Q: The target is the Doc toxin (death on curing protein) of Methylovulum miyakonense.

Target sequence: MVNKIYLAQIYFTDLSAYKIRPILVIKELDNDCICLQLTSQYRDNRIKLTNDDLIDGILKTDSLIIVPKNFTLHKTVLKRYIGEIKREKAVDIYKNFCKEIGCNK

Starting binder: NSPEEEVVRALMREIRGAMAAVRKARRKGKKLSKEYIESFISFLESILKDLENSKDPERKITKEMMKMIKEYLKELRSML

This is the structural model for those sequences.
Amino acid sequence: MVNKIYLAQIYFTDLSAYKIRPILVIKELDNDCICLQLTSQYRDNRIKLTNDDLIDGILKTDSLIIVPKNFTLHKTVLKRYIGEIKREKAVDIYKNFCKEIGCNK
Amino acid sequence: NSPEEEVVRALMREIRGAMAAVRKARRKGKKLSKEYIESFISFLESILKDLENSKDPERKITKEMMKMIKEYLKELRSML
């Protein structure tokens, strides 16, 4: 699961109130995973992610990874595998995440 | 539009965009893993089941989405 991108279902009420978001898994737990969100909206502190950064799968659009915002999701809300990022991209993302949470303080 | 209709439209856009990306990758000769294709199939099968069990499966937008999903499933299954 680690370094894989999934489409996650945040909440679901009979298709009436339903939010889906692409997420990157950075750590696998027993029944959960720690995730970063992907977005298409540019901001200065977001990390660019394109199809050139994947070893497998497809992004439907150029994306950005939000750091350091993260969240824990139950594994069952990961509904669709989208792809897997290259190791060098994962290292870049992890370094930026650590920088943003203050690992150097 | 109702909240339910907005959710269906958003999901349809997601699925159409994902399928367009698959078709584009195939035209460029990119091989998609079995894991990717099977996951997309499983996702669509789950949605189709939810639509068939919805409160109003005869609604026009629901029928349109089910038709789209069935066509995409046929295409994705042919890629395995």

A: All structures and binding outcomes here are computed from models of the complex, not measured.

Q: What does V22->P + D50->E do to the binder?

A: Predicted affinity falls sharply. Position 22 still only grazes target I58, and position 50 has no stable contact either way. New contacts appear elsewhere, but binder E14 loses its salt bridge to target K60. Proline probably distorts the first helix.

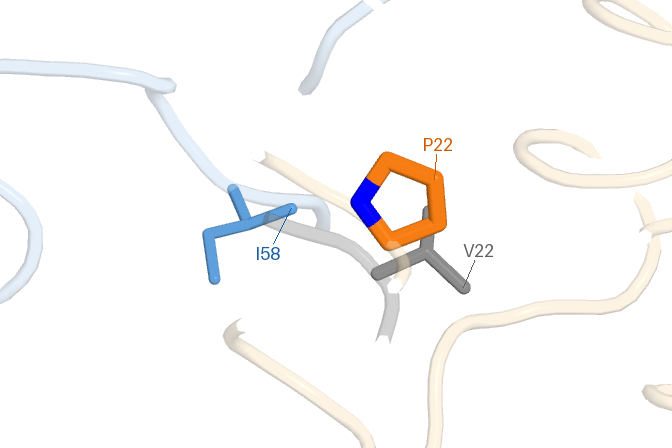
V22->P beside target I58, with the old side chain gray, the new one orange and target residues blue. The close-ups each come from a single predicted structure, whose polar contacts are dashed; a bond that most other predictions lack is treated as absent in the text.

Q: What about E4->L + L11->Q?

A: This mutant is expected to hurt binding. Binder E4 rests against target S16 and binder L11 against target Y18, and neither replacement holds a contact. Polar glutamine may be a poorer partner than leucine for the aromatic ring.

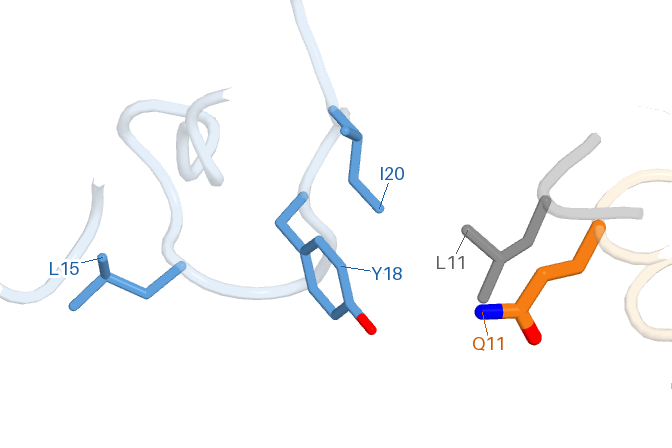
L11->Q near target L15, Y18 and I20.

Q: How does A10->M + Y36->F fare?

A: The calculation favors it, and it becomes the incumbent. Where alanine has no lasting contact, M10 reaches from the first helix to target Y18 and I20. On the second helix, F36 gives up tyrosine's hydrogen bond to target R80, keeps target G57, Y81 and I82, and adds I58. Extra nonpolar packing is a plausible reason, though neither substitution can be credited alone.

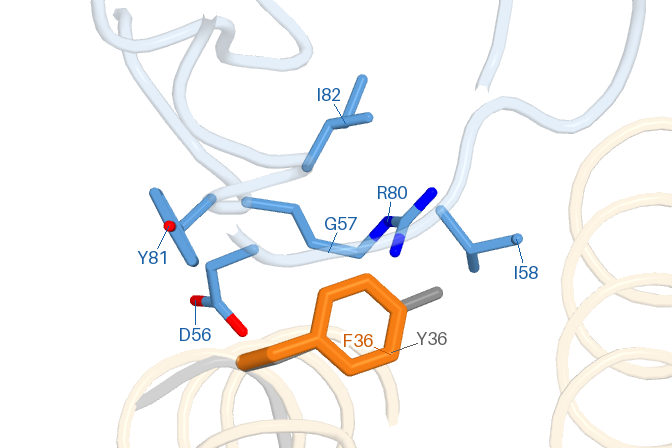
Y36->F among target G57, I58, R80, Y81 and I82.

Q: From there, what happens with E4->R + E35->R + F36->W?

A: It is far inferior by the score. R4 only brushes target S16, and R35 turns a salt bridge with target K4 into a meeting of positive charges. W36 gains a hydrogen bond to the backbone of target I82, but binder A25, L32 and S33 lose contacts with the target's D56 to I58 loop, perhaps because the larger ring crowds it.

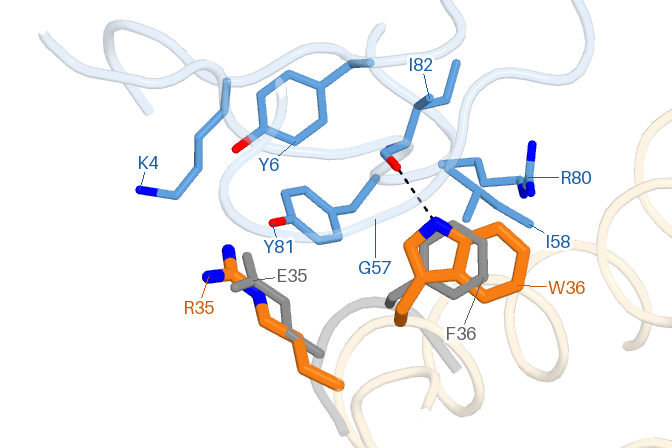
F36->W + E35->R with target K4, I58, Y81 and I82.

Q: And V7->W + S33->Y?

A: By the model, this is less likely to bind. Binder V7 touches target L15 and Y18, whereas W7 keeps only Y18, which binder M10 now loses. In the binder's loop, Y33 trades a side-chain hydrogen bond to target D56 for packing against it.

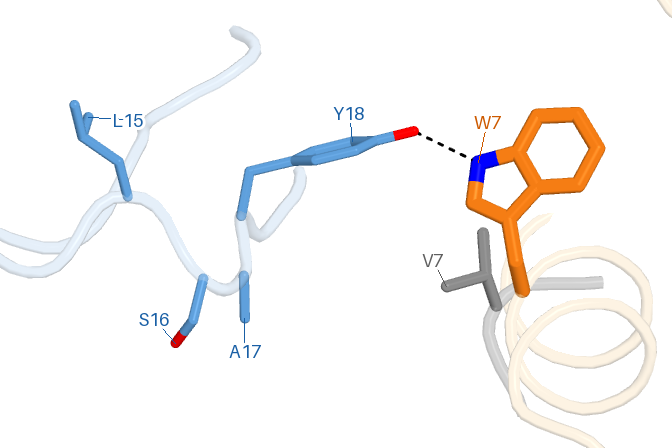
V7->W beside target L15 through Y18.

Q: What comes of V7->K + F36->W?

A: The calculation strongly disfavors it. K7 loses target L15 and scarcely reaches Y18, suggesting that a charge suits this patch poorly. W36 again bonds to the backbone of target I82, while binder L32 loses target G57 and binder S33 loses its backbone hydrogen bond to target D56.

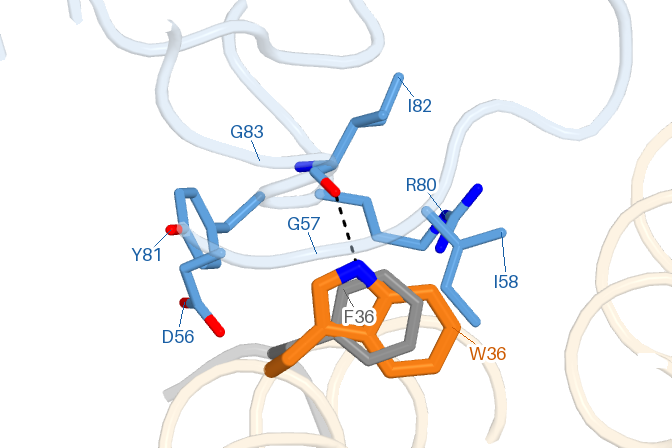
F36->W among target D56, G57, I58, Y81 and I82.

Q: How about S2->T + V7->I + R16->H?

A: Predicted affinity rises, and all three substitutions join the incumbent. Positions 2 and 16 have no stable target contact before or after. I7 keeps target Y18 and exchanges L15 for A17, while binder M10 gains target K19 and binder L11 gains target I20. The slightly larger isoleucine may seat the helix better, but its effect is not isolated.

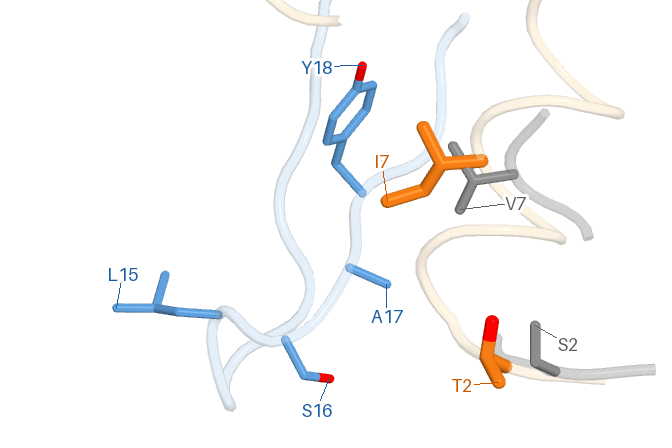
V7->I + S2->T, shown with target L15 through Y18.

Q: What does K24->R + E35->R do?

A: Predicted affinity is essentially unchanged, so the incumbent stays. Unlike the lysine, R24 hydrogen-bonds to the backbone of target K60. R35 loses the salt bridge to target K4 but bonds to target Y6. The gains and losses may cancel.

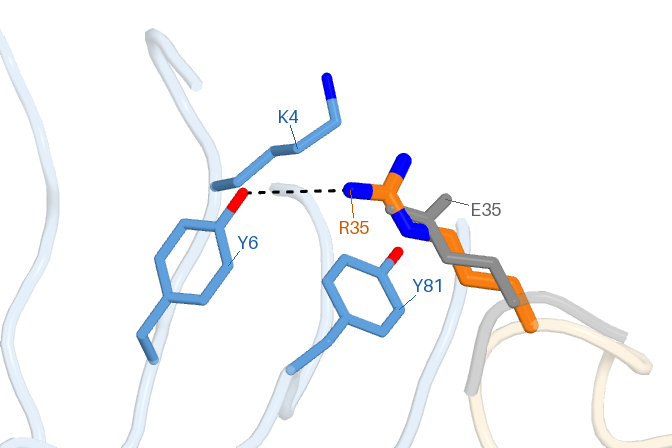
E35->R near target K4, Y6 and Y81.

Q: And K30->F + L32->Y + F36->Y?

A: This is expected to hurt considerably. Both binder loop positions let go of target G57, with F30 losing lysine's hydrogen bond to its backbone. Y36 recovers the bond to target R80, but binder E35 loses its salt bridge. A loosened loop may outweigh anything the hydroxyl adds.

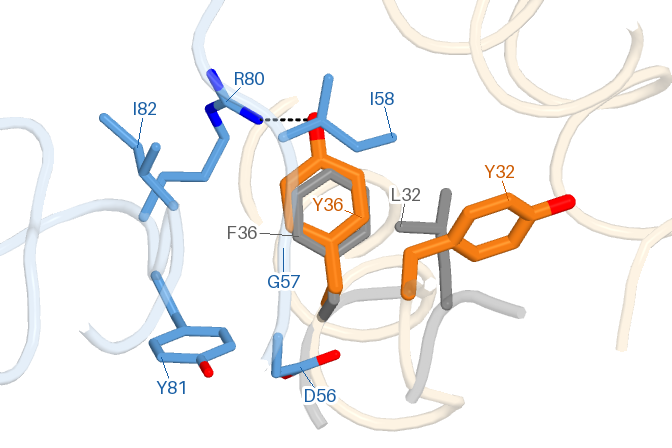
F36->Y + L32->Y with target G57, I58, R80 and Y81.

Q: How does G17->W + A21->Y compare?

A: By the score, it is much inferior. W17 lies against target I58 and K60, where glycine only skims K60, and Y21 keeps alanine's contact with I58. Farther along the helix, binder I7 loses target A17 and binder M10 loses target Y18 and K19. The bulky rings may lever that end away.

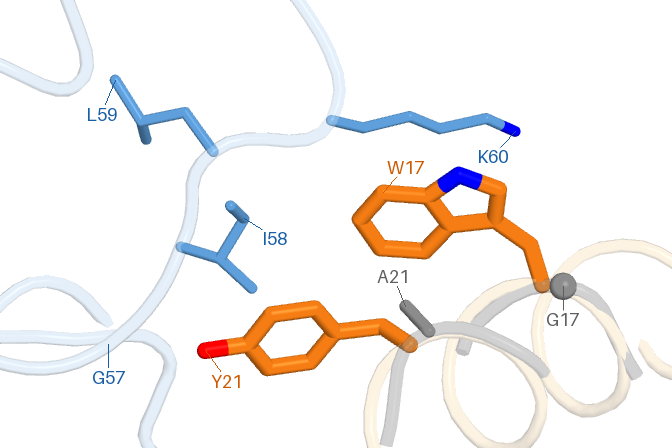
A21->Y + G17->W by target G57 through K60, with the old binder laid onto the new pose.

Q: What about N1->Q + E4->M + E35->R?

A: The calculation disfavors it. Positions 1 and 4 hold no contact in either design. R35 again swaps the salt bridge with target K4 for a bond to target Y6, and binder I7, L11 and L32 each lose some packing. Charge repulsion may contribute, this time without R24 to offset it.

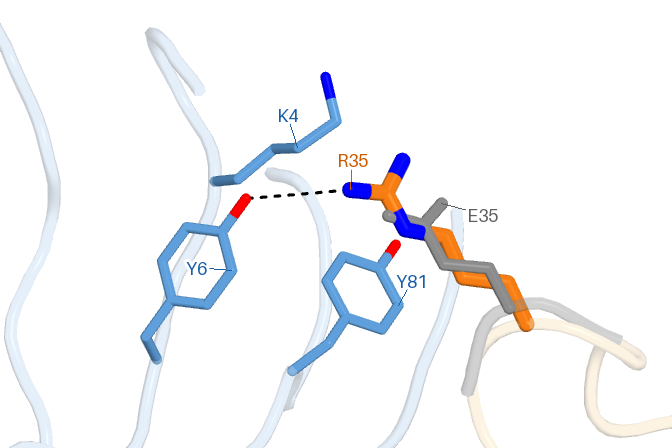
E35->R alongside target K4, Y6 and Y81.

Q: What follows from E14->R + L32->F + F43->Y?

A: Predicted affinity falls. Binder E14 forms salt bridges with target K60 and R80, while R14 loses both and sets a positive charge near K60. That seems the likeliest cause, since F32 and Y43 preserve the old packing and Y43 adds a hydrogen bond to target Q9.

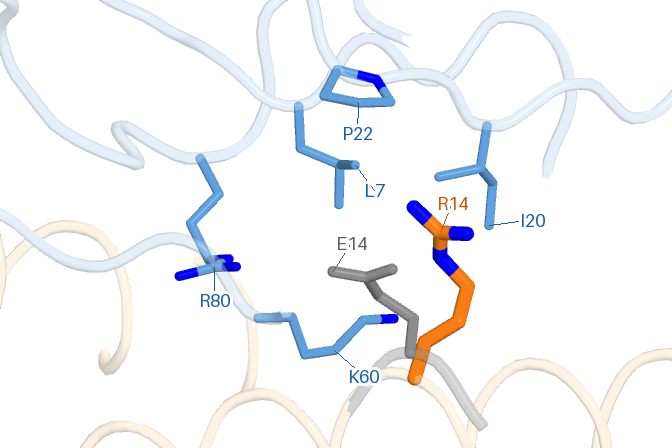
E14->R among target L7, I20, K60 and R80.

Q: And K30->H + F43->V?

A: The model makes binding much less likely. H30 loses the hydrogen bond to the backbone of target G57. Binder F43 spans target L7, K79 and R80, but V43 reaches only R80, probably being too short to cover that surface. Binder I7 also loses its packing.

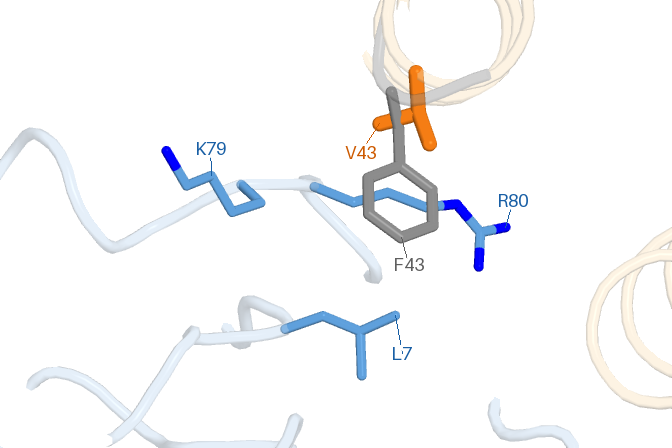
F43->V opposite target L7, K79 and R80.

Q: How does A18->V + K30->R + F36->M do?

A: It is heavily disfavored by the calculation. V18 fits more closely than alanine against target K60 and R80, but R30 loses the bond to target G57. M36 retains only target Y81, suggesting that a flexible chain cannot replace the ring's broad face.

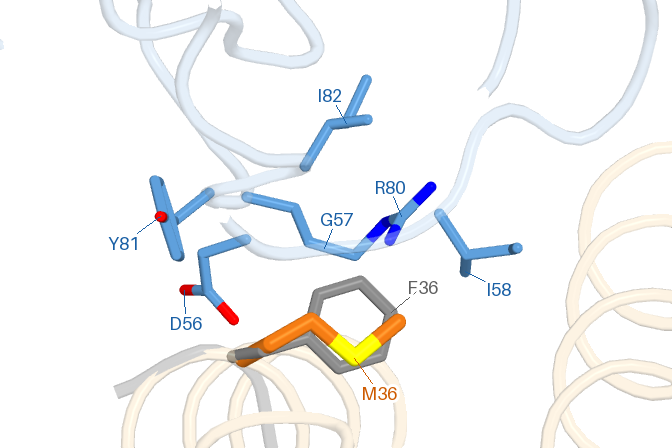
F36->M among target G57, I58, Y81 and I82.

Q: What about A21->G + F36->D?

A: Predicted affinity drops steeply, and the binder cannot be placed reliably, so its new contacts are unknown. Both original residues touch target I58. Glycine may weaken the helix, and aspartate would put a charge where a nonpolar ring sits.

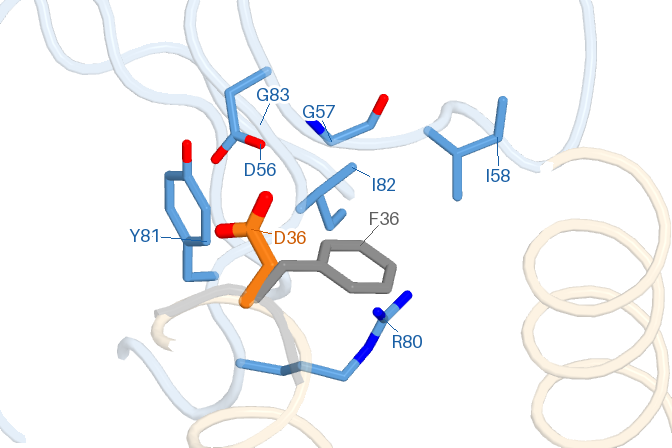
F36->D laid onto the incumbent's pose, near target D56, I58, Y81 and I82.

Q: What happens with E14->R + E35->T + S39->L?

A: It is far less likely to bind, by the model, which finds no trustworthy arrangement. The substitutions remove the acids that pair with target K60, R80 and K4, along with the hydroxyl that bonds to the backbone of target Y81. Losing these polar anchors together is a plausible explanation.

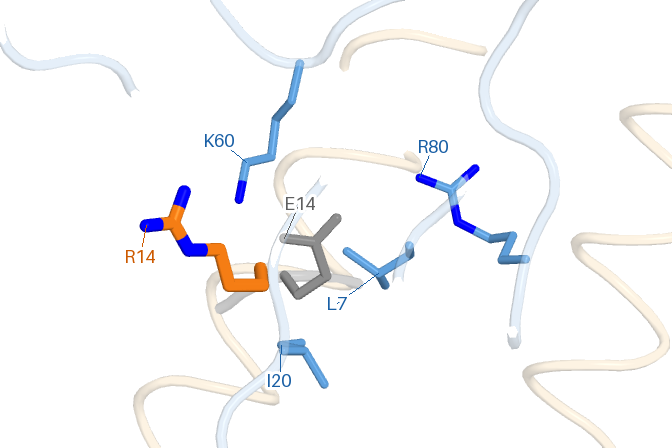
E14->R laid onto the incumbent's pose, near target L7, I20, K60 and R80.

Q: And V22->S + F36->M?

A: This pair is expected to hurt badly. Position 22 stays at the fringe of target I58. M36 again holds only target Y81, and binder L32 loses target G57 and I58, so the ring may also support the neighboring loop's packing.

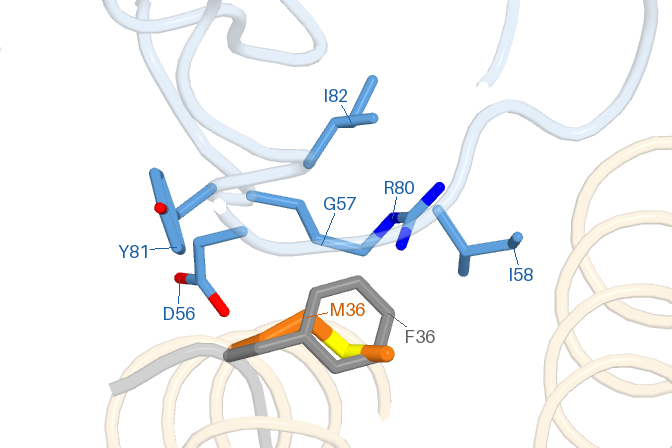
F36->M with target D56 through I58 and R80 through I82.

Q: How about E14->N + A18->V + F40->W?

A: It is greatly inferior by the score, with a placement too uncertain to read contacts from. Neutral asparagine cannot form glutamate's salt bridges. Binder A18 and F40 both border target R80, so enlarging them may also crowd it.

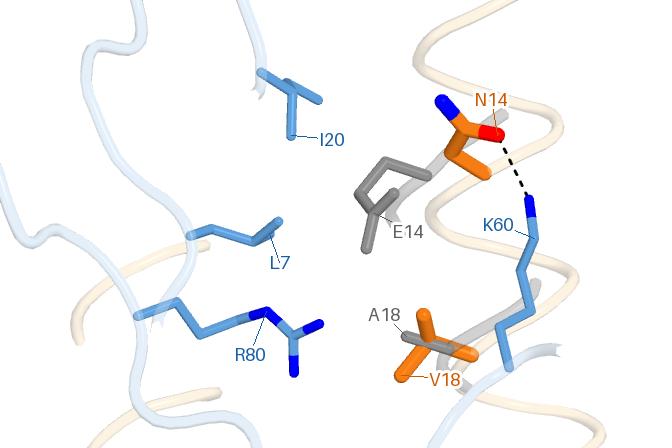
E14->N + A18->V with target L7, I20, K60 and R80.

Q: Which design is best overall?

A: The incumbent carrying S2->T + V7->I + A10->M + R16->H + Y36->F. Its predicted affinity exceeds that of the start, and its interface is modelled with confidence.

Final binder: NTPEEEIVRMLMREIHGAMAAVRKARRKGKKLSKEFIESFISFLESILKDLENSKDPERKITKEMMKMIKEYLKELRSML

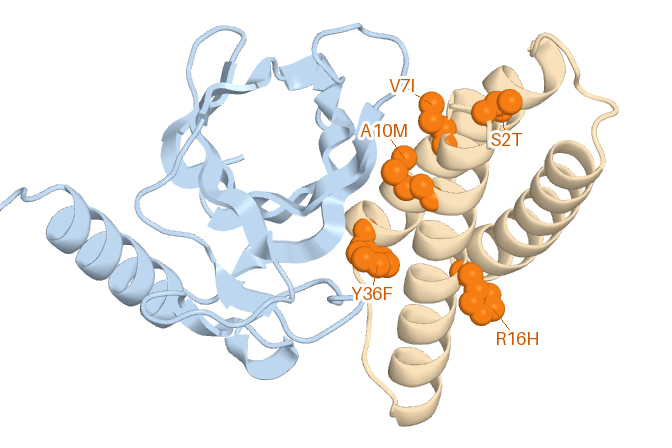
The final complex, with the target pale blue, the binder pale orange and side chains that differ from the start as orange spheres.

Q: What does this target want from a binder?

A: Every mutant combines substitutions, so preferences at single positions are inferred. On the first helix, the predictions favor medium-sized nonpolar residues, I7, M10 and L11, against target A17 through I20. They also favor glutamate at 14 between target K60 and R80, and small residues at 17 and 21.

In the binder's loop, they favor K30, L32 and S33 holding target D56 through I58. On the second helix, they favor F36 bridging target G57 and I58 to Y81 and I82, and an aromatic ring at 43 across target L7, K79 and R80. Binder S39 and F40 support that patch, and binder E35 pairs with target K4, though that pairing appears less essential.

The predictions argue against proline within the first helix, a positive charge at 14, lysine or tryptophan at 7, replacing K30, and tryptophan, methionine or aspartate at 36. Added bulk often wins a local contact while costing others elsewhere.